Side-chain preferences of a minibinder against an MPN domain-containing protein

A phenylalanine near the end of a helix was the most distinctive residue of the binding site, lying between a lysine and a leucine on a surface bordered by a second helix, short strands and loops. It belonged to the target, an MPN domain-containing protein from Cytophagales, against which a 72-residue minibinder was varied. All structures and outcomes described here were predicted by computation, and none was measured in an experiment.

Target sequence: MEKILGVGEITVRYCPDLTRPRIRIVSSVSAYEVISTHWVKDAIAHREDFCILCLNRANEVIGYYRVSQGGVSGTVADPKIIFQVALGCHASGIILAHNHPSCNLQPSQADKDLTYKLKQVGKFLDCPVLDHIILTPDQRYFSFADEGIL

Starting binder sequence: GRRRLTRRERERRGYLGPFYRPPPLDPAELVEEFRELDEEEQEFIVELLEKRARRGSPEIRALLAAARRVMQ

Folding the sequences together gives this model.
Amino acid sequence: MEKILGVGEITVRYCPDLTRPRIRIVSSVSAYEVISTHWVKDAIAHREDFCILCLNRANEVIGYYRVSQGGVSGTVADPKIIFQVALGCHASGIILAHNHPSCNLQPSQADKDLTYKLKQVGKFLDCPVLDHIILTPDQRYFSFADEGIL
Amino acid sequence: GRRRLTRRERERRGYLGPFYRPPPLDPAELVEEFRELDEEEQEFIVELLEKRARRGSPEIRALLAAARRVMQ
Repeated sequence: MEKILGVGEITVRYCPDLTRPRIRIVSSVSAYEVISTHWVKDAIAHREDFCILCLNRANEVIGYYRVSQGGVSGTVADPKIIFQVALGCHASGIILAHNHPSCNLQPSQADKDLTYKLKQVGKFLDCPVLDHIILTPDQRYFSFADEGIL
Repeated sequence: GRRRLTRRERERRGYLGPFYRPPPLDPAELVEEFRELDEEEQEFIVELLEKRARRGSPEIRALLAAARRVMQ
């Protein structure tokens, strides 16, 4: 008697770096500094990537995950994948990040719609979206929280 | 709190200290918001709640139970 074949078991393994002190996020500036430091070298000017920071209850960074590369849209940045990753590392909150190679800091309507959707999901999971940071190659950033649109 | 504070209200109450975390929503409000989602959104949220409940608080498990009742 065979069960359903072809159904794979997927596990997410979280491997924290316990050898270094954790970085605590205290503002959009500290979030940007962590995000920009971990951004894939040379990608910021050439393609849109979407990443998340996963935070514990003390707002310390416990993980960084690149959700997509080579274009960001509401359909590419899937809320289920984002929160499956966040839950897999036991995050209590997340910060969203993506870049605009054009150096235009203003969020698009698609950026706003995605942020709103992710905020709604996070409410149900007690894993709030704490900010959304847009980066540009000229070392500037836009914070949804700072601009009052989060 | 019986109601959610807006960002401006939180700022007035000194919530601008360490990186702000919104207070959790009232569970009854969450169930009512869940009821208003369409079926696809409800299924999506329940899948995530099931994963969260394995390590989640009693409040998350209670929300999952309530959400399942709404979907019946």

In the starting design, binder residues Leu30, Phe34, Leu37, Ile45 and Leu63 surrounded this phenylalanine, target Phe124. The binder's third helix ran past target Lys80, Phe83, Leu87 and Leu125, while a loop carrying binder Phe19, Arg21 and Pro22 reached target Ser92, Ile95, Pro128 and Leu130. Each mutant was made from, and compared with, the best design so far, called the template.

Mutating binder Phe34 to Asn, in the second helix, was predicted to be very harmful. Phe34 had rested against target Phe124, and the mutant could not be placed on the target with confidence. A small polar amide was probably a poor substitute for an aromatic ring in this hydrophobic cluster.

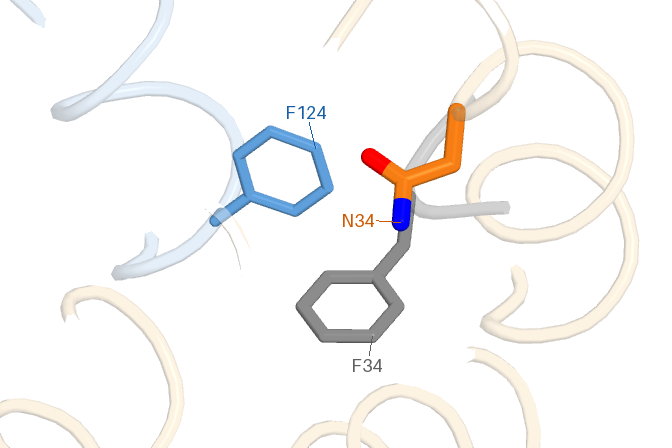
Binder Phe34 to Asn beside target Phe124, with the old side chain in gray, the new one in orange and the target in blue. Dashes in these pictures mark polar contacts in a single prediction; a bond that most other predictions lack is treated as absent in the text.

Changing binder Arg52 to Tyr, in the third helix, gave a far poorer predicted binder. The arginine had lain against target Leu87 and hydrogen bonded to the backbone of target Ala91, Leu125 and Asp126. No reliable binding arrangement emerged for the mutant, plausibly because a single hydroxyl cannot bridge backbone carbonyls as a guanidinium group can.

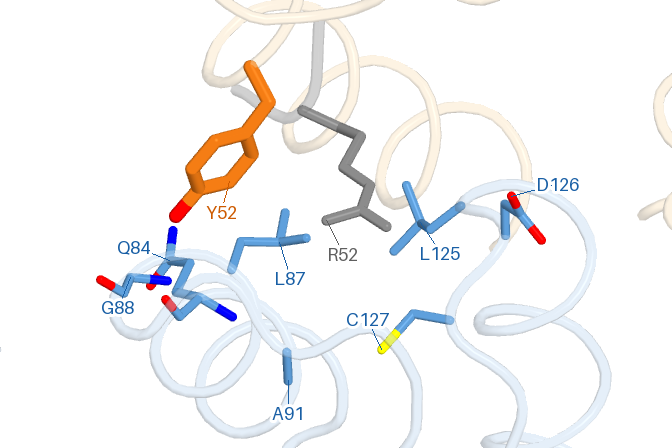
Binder Arg52 to Tyr, with target Leu87, Ala91, Leu125 and Asp126.

In the fourth helix, binder Ile60 to Phe was predicted to be harmful. Both side chains touched target Leu125, but binder Lys51 left target Leu87, and the hydrogen bonds from binder Phe19 to target Asn59 and from binder Arg52 to target Asp126 disappeared. The larger ring may have disturbed the seating of the neighboring helix.

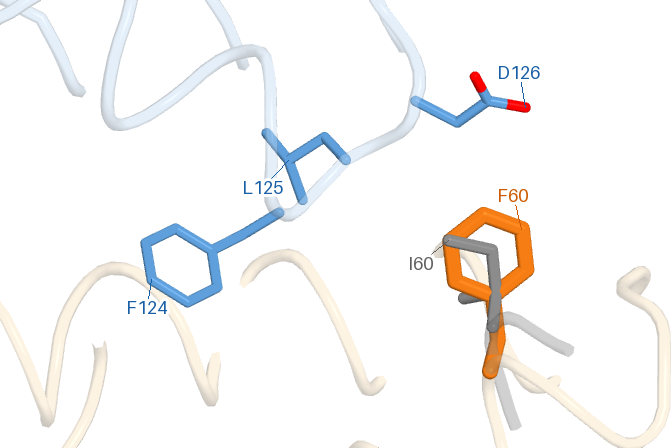
Binder Ile60 to Phe near target Phe124, Leu125 and Asp126.

A mutant combining binder Arg7 to Met, in the first helix, with Arg52 to Leu was a much poorer predicted binder. Position 7 had no lasting target contact in either form. Leu52 still met target Leu87 but could not form the arginine's hydrogen bonds, and the binder shifted, drawing its Leu30 away from target Lys123 and its Leu37 from target Phe124. The mutations were not separated, although the earlier tyrosine result made the loss of Arg52 the likelier cause.

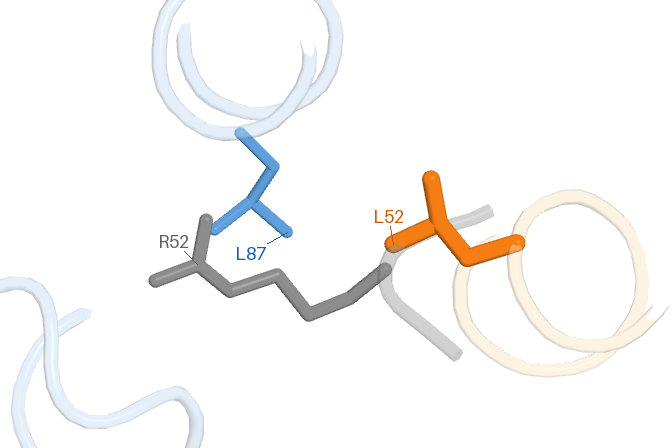
Binder Arg52 to Leu beside target Leu87.

Together, binder Arg21 to Tyr in the loop and Glu41 to Gln in the third helix were predicted to be harmful. Tyr21 kept the hydrogen bonds to target Asn56 and Asn59 and lay against target Pro128 and Leu130, but gave up the arginine's hold on target Ser92. Neutral Gln41 lost the salt bridge to target Lys117. Either loss could have contributed.

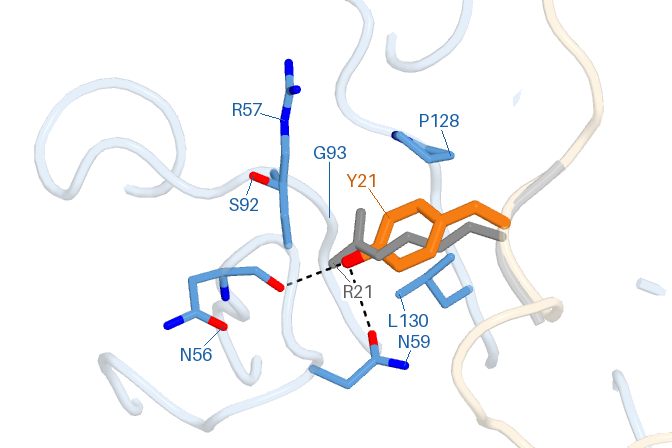
Binder Arg21 to Tyr among target Asn56, Asn59, Ser92, Pro128 and Leu130.

Binder Leu30 to Tyr, in the second helix, produced a poorer predicted binder. Leucine had touched target Lys123 and Phe124, whereas tyrosine kept only Phe124 and added a hydrogen bond to its backbone. Some nearby contacts formed, but more distant ones with target Asn59, Leu87 and Ser92 were lost, suggesting that the bulky ring was accommodated at a cost elsewhere.

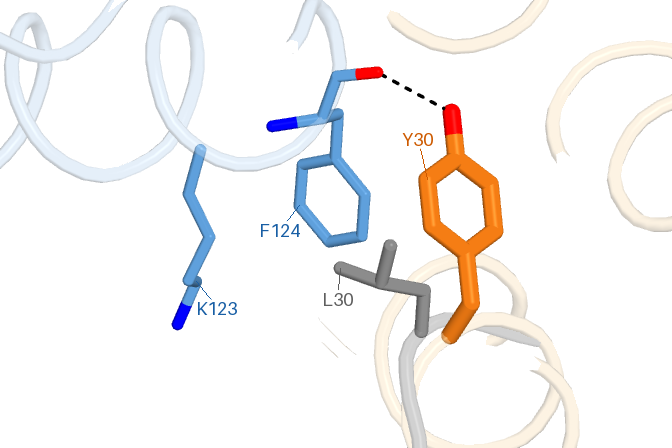
Binder Leu30 to Tyr beside target Lys123 and Phe124.

Pairing binder Phe19 to Met, in the loop, with Leu63 to Phe, in the fourth helix, was predicted to be harmless but brought no gain, so the template stood. Met19 retained target Ile25, Ile95 and Leu130, exchanging Ser27 and Asn59 for Val26, and Phe63 met target Phe124 as leucine had. Both positions stayed hydrophobic, which may explain the tolerance.

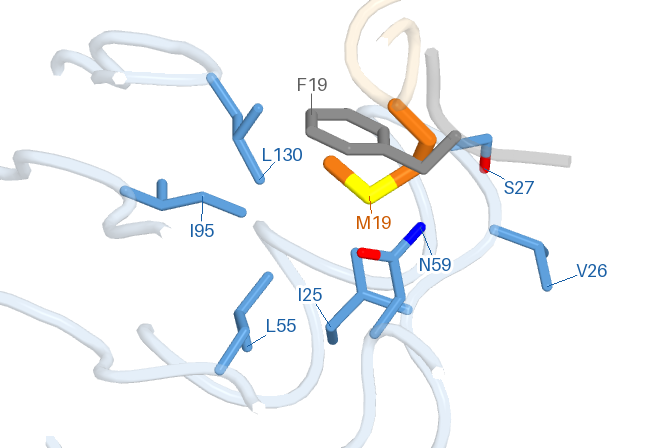
Binder Phe19 to Met among target Ile25, Val26, Ser27, Asn59, Ile95 and Leu130.

The third-helix mutation of binder Ile45 to Phe was predicted to be severely harmful. Isoleucine had fitted against target Val121 and Phe124, and the mutant yielded no trustworthy model of the complex. Since both side chains are hydrophobic, the likely problem was a ring too large for the space.

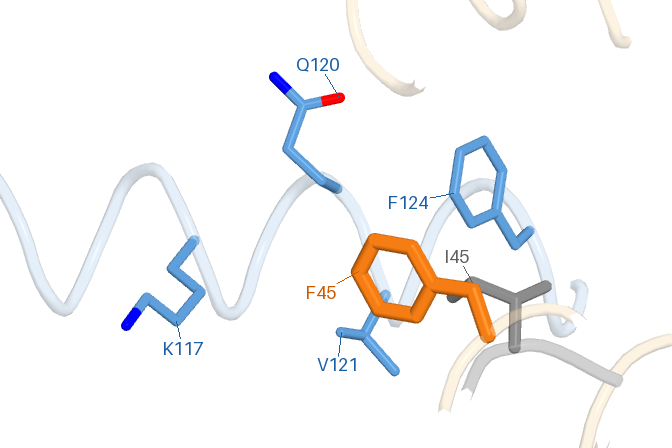
Binder Ile45 to Phe, with target Lys117, Gln120, Val121 and Phe124.

At the adjacent position, binder Phe44 to Met gave a better predicted binder, which became the template. Methionine kept the contacts with target Pro79 and Lys80 but lost Val121, while binder Glu41 gained packing against its salt-bridge partner, target Lys117. A slimmer, flexible chain may have let the helix settle more comfortably, although the contacts alone did not establish this.

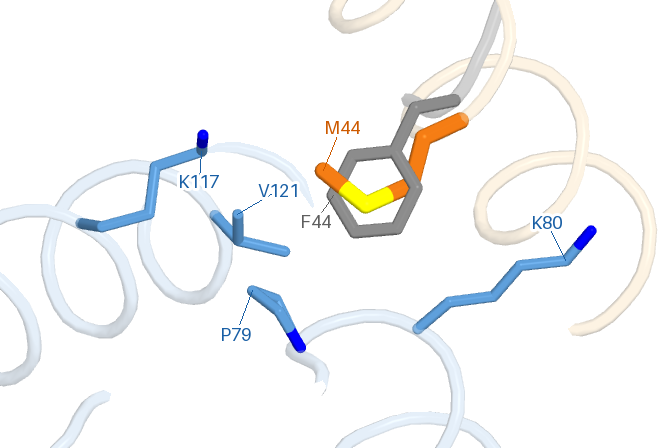
Binder Phe44 to Met among target Pro79, Lys80, Lys117 and Val121.

Near the amino terminus, binder Arg4 to Lys made no appreciable difference to predicted binding and was not retained. The positive charge was preserved, and neither side chain consistently reached the target.

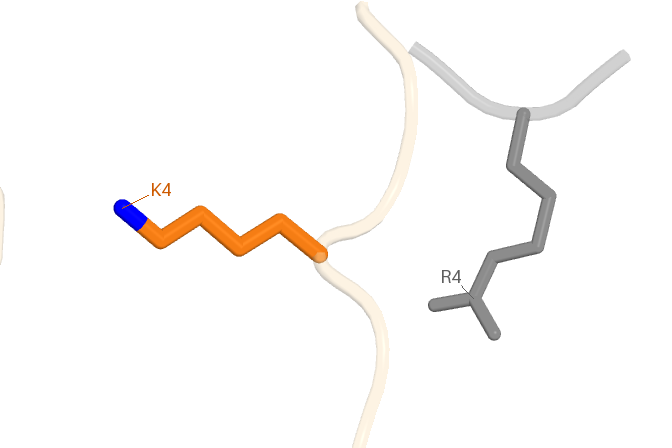
Binder Arg4 to Lys, with no target residue near enough to be drawn.

Binder Gly17 to Tyr, in the loop, was predicted to be harmless and left the template unchanged. Where glycine had made no stable contact, tyrosine lay against target Ser27, Ser28, Asp131 and Ala145 and hydrogen bonded to Asp131. The contacts did not explain why this added surface brought no benefit.

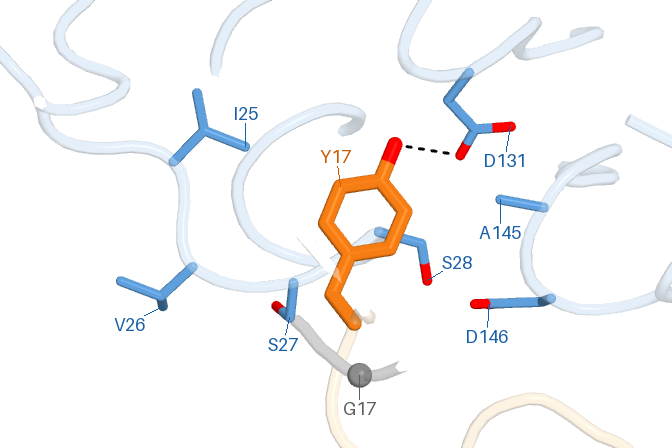
Binder Gly17 to Tyr near target Ser27, Ser28, Asp131 and Ala145.

In the same loop, binder Tyr15 to Glu and Pro22 to Arg were jointly predicted to be helpful, and both joined Met44 in the template. Tyr15 had only grazed target Ala145, and Glu15 had no persistent partner. Arg22 kept the proline's contact with target Pro128 and also reached target Ser92, hydrogen bonding to its backbone. The binder shifted so that its Tyr20 settled onto target Ile25, Ser27 and Ile95, while its Arg21 released target Asn56 and Asn59. Replacing a rigid proline with a long hydrogen-bond donor may have allowed this rearrangement, but neither mutation was tested alone.

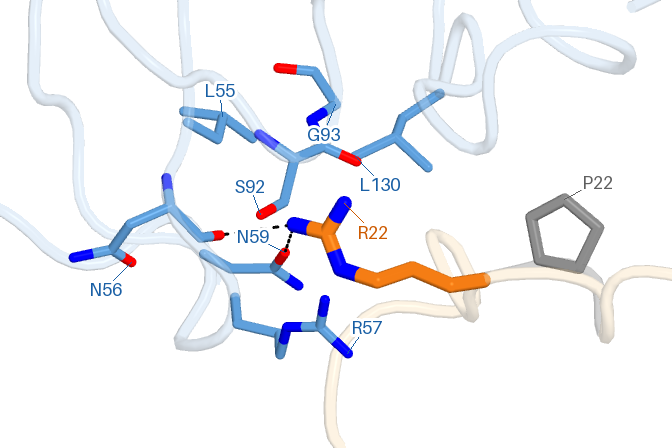
Binder Pro22 to Arg, with target Asn56, Arg57, Asn59, Ser92 and Leu130.

With binder Leu30 changed to Glu, the mutant was neither a better nor a poorer predicted binder, and leucine was kept. Glutamate preserved the packing against target Lys123 and Phe124 and added a salt bridge to Lys123. Set beside the tyrosine result, this suggested that the position tolerated charge more readily than aromatic bulk.

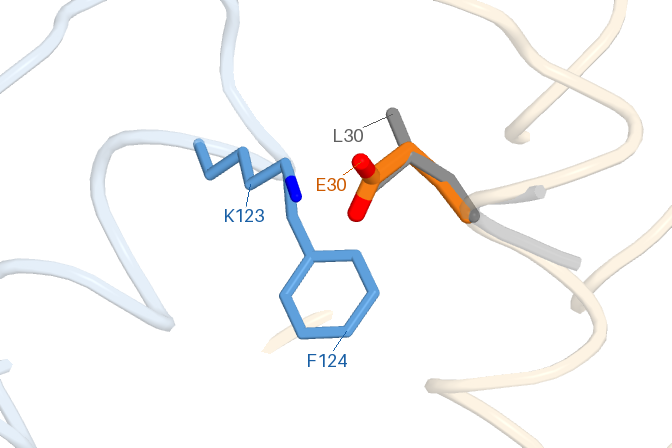
Binder Leu30 to Glu beside target Lys123 and Phe124.

The first-helix mutation of binder Glu11 to His was predicted to be harmless and was not carried forward. Neither residue held a steady contact with the target. Binder Arg22 gained contacts with target Arg57, Ser92 and Leu130, without evident benefit.

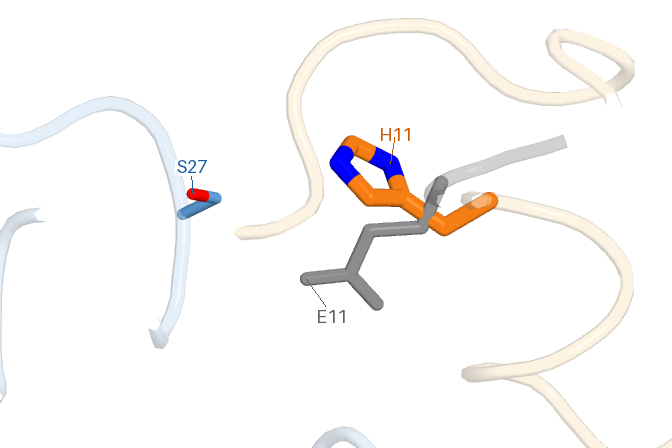
Binder Glu11 to His, shown with target Ser27.

Combining binder Gly17 to Tyr with Lys51 to Ile, in the third helix, left predicted binding about the same, and the template stood. Gly17 had only brushed target Val26, and the tyrosine now rested on target Ala145. Ile51 met target Leu87 as lysine had, consistent with a contact that relied on the hydrocarbon part of the side chain.

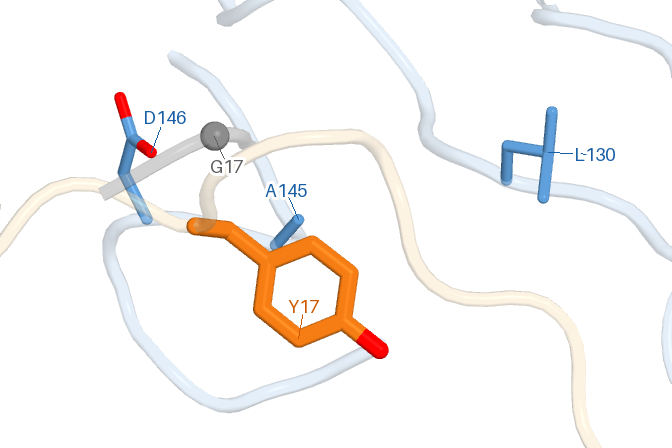
Binder Gly17 to Tyr near target Leu130, Ala145 and Asp146.

Changing binder Arg22 to Asp gave a poorer predicted binder. Aspartate lost the contacts with target Ser92 and Pro128, and the loop returned toward its earlier arrangement, with binder Tyr20 leaving target Ile25, Ser27 and Ile95 and binder Arg21 regaining target Asn56 and Asn59. A short carboxylate cannot donate a hydrogen bond to a backbone carbonyl. Because binder Glu15 was still present, the reversal suggested that Arg22 supported the newer arrangement.

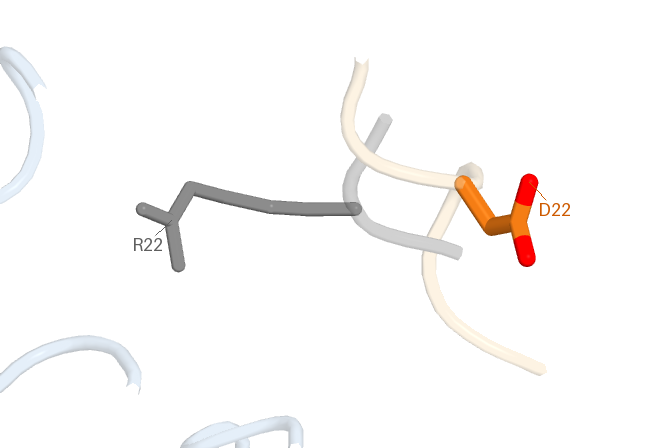
Binder Arg22 to Asp, with no target residue within drawing range.

The charge reversal of binder Glu41 to Lys was predicted to be harmless, though it did not replace the template. The salt bridge to target Lys117 disappeared, and the lysine merely skimmed target Gln120. That bridge therefore seemed dispensable, which pointed tentatively to position 21 as the source of harm in the earlier mutant carrying Tyr21 and Gln41.

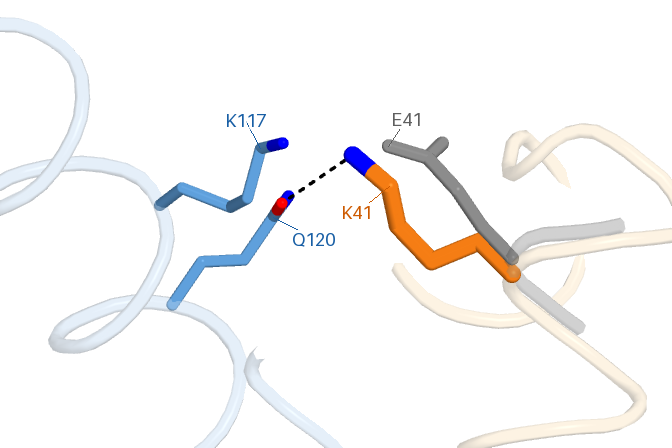
Binder Glu41 to Lys near target Lys117 and Gln120.

The best design overall carried Tyr15 to Glu, Pro22 to Arg and Phe44 to Met. It was a far better predicted binder than the starting design, and its interface was modelled with confidence.

Final binder sequence: GRRRLTRRERERRGELGPFYRRPPLDPAELVEEFRELDEEEQEMIVELLEKRARRGSPEIRALLAAARRVMQ

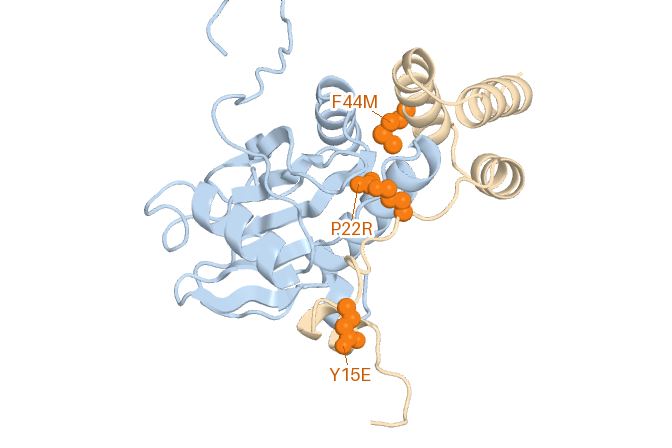
The whole final complex, with the target in pale blue, the binder in pale orange and the side chains that differ from the start as orange spheres.

The predictions favored a closely fitted hydrophobic surface, with binder Leu30, Phe34, Leu37, Ile45 and Leu63 around target Phe124 and binder Leu48, Leu49 and Ile60 against target Leu125. They preferred methionine to phenylalanine at binder position 44, beside target Pro79 and Lys80. They also favored arginines that reached the target's backbone, at position 52 for Leu125 and Asp126 and at position 22 for Ser92, the latter accompanied by binder Tyr20 lying across target Ile25, Ile95 and Leu130.

The changes to avoid in the binder, by these predictions, were the loss of Arg52, a small polar residue at position 34, aspartate at 22, and aromatic rings at 30, 60 and especially 45. Extra contact at position 17 and salt bridges at 30 or 41 made little difference. The modelled target rewarded side chains of suitable size and well-placed hydrogen bonds to its backbone more than it rewarded additional contact.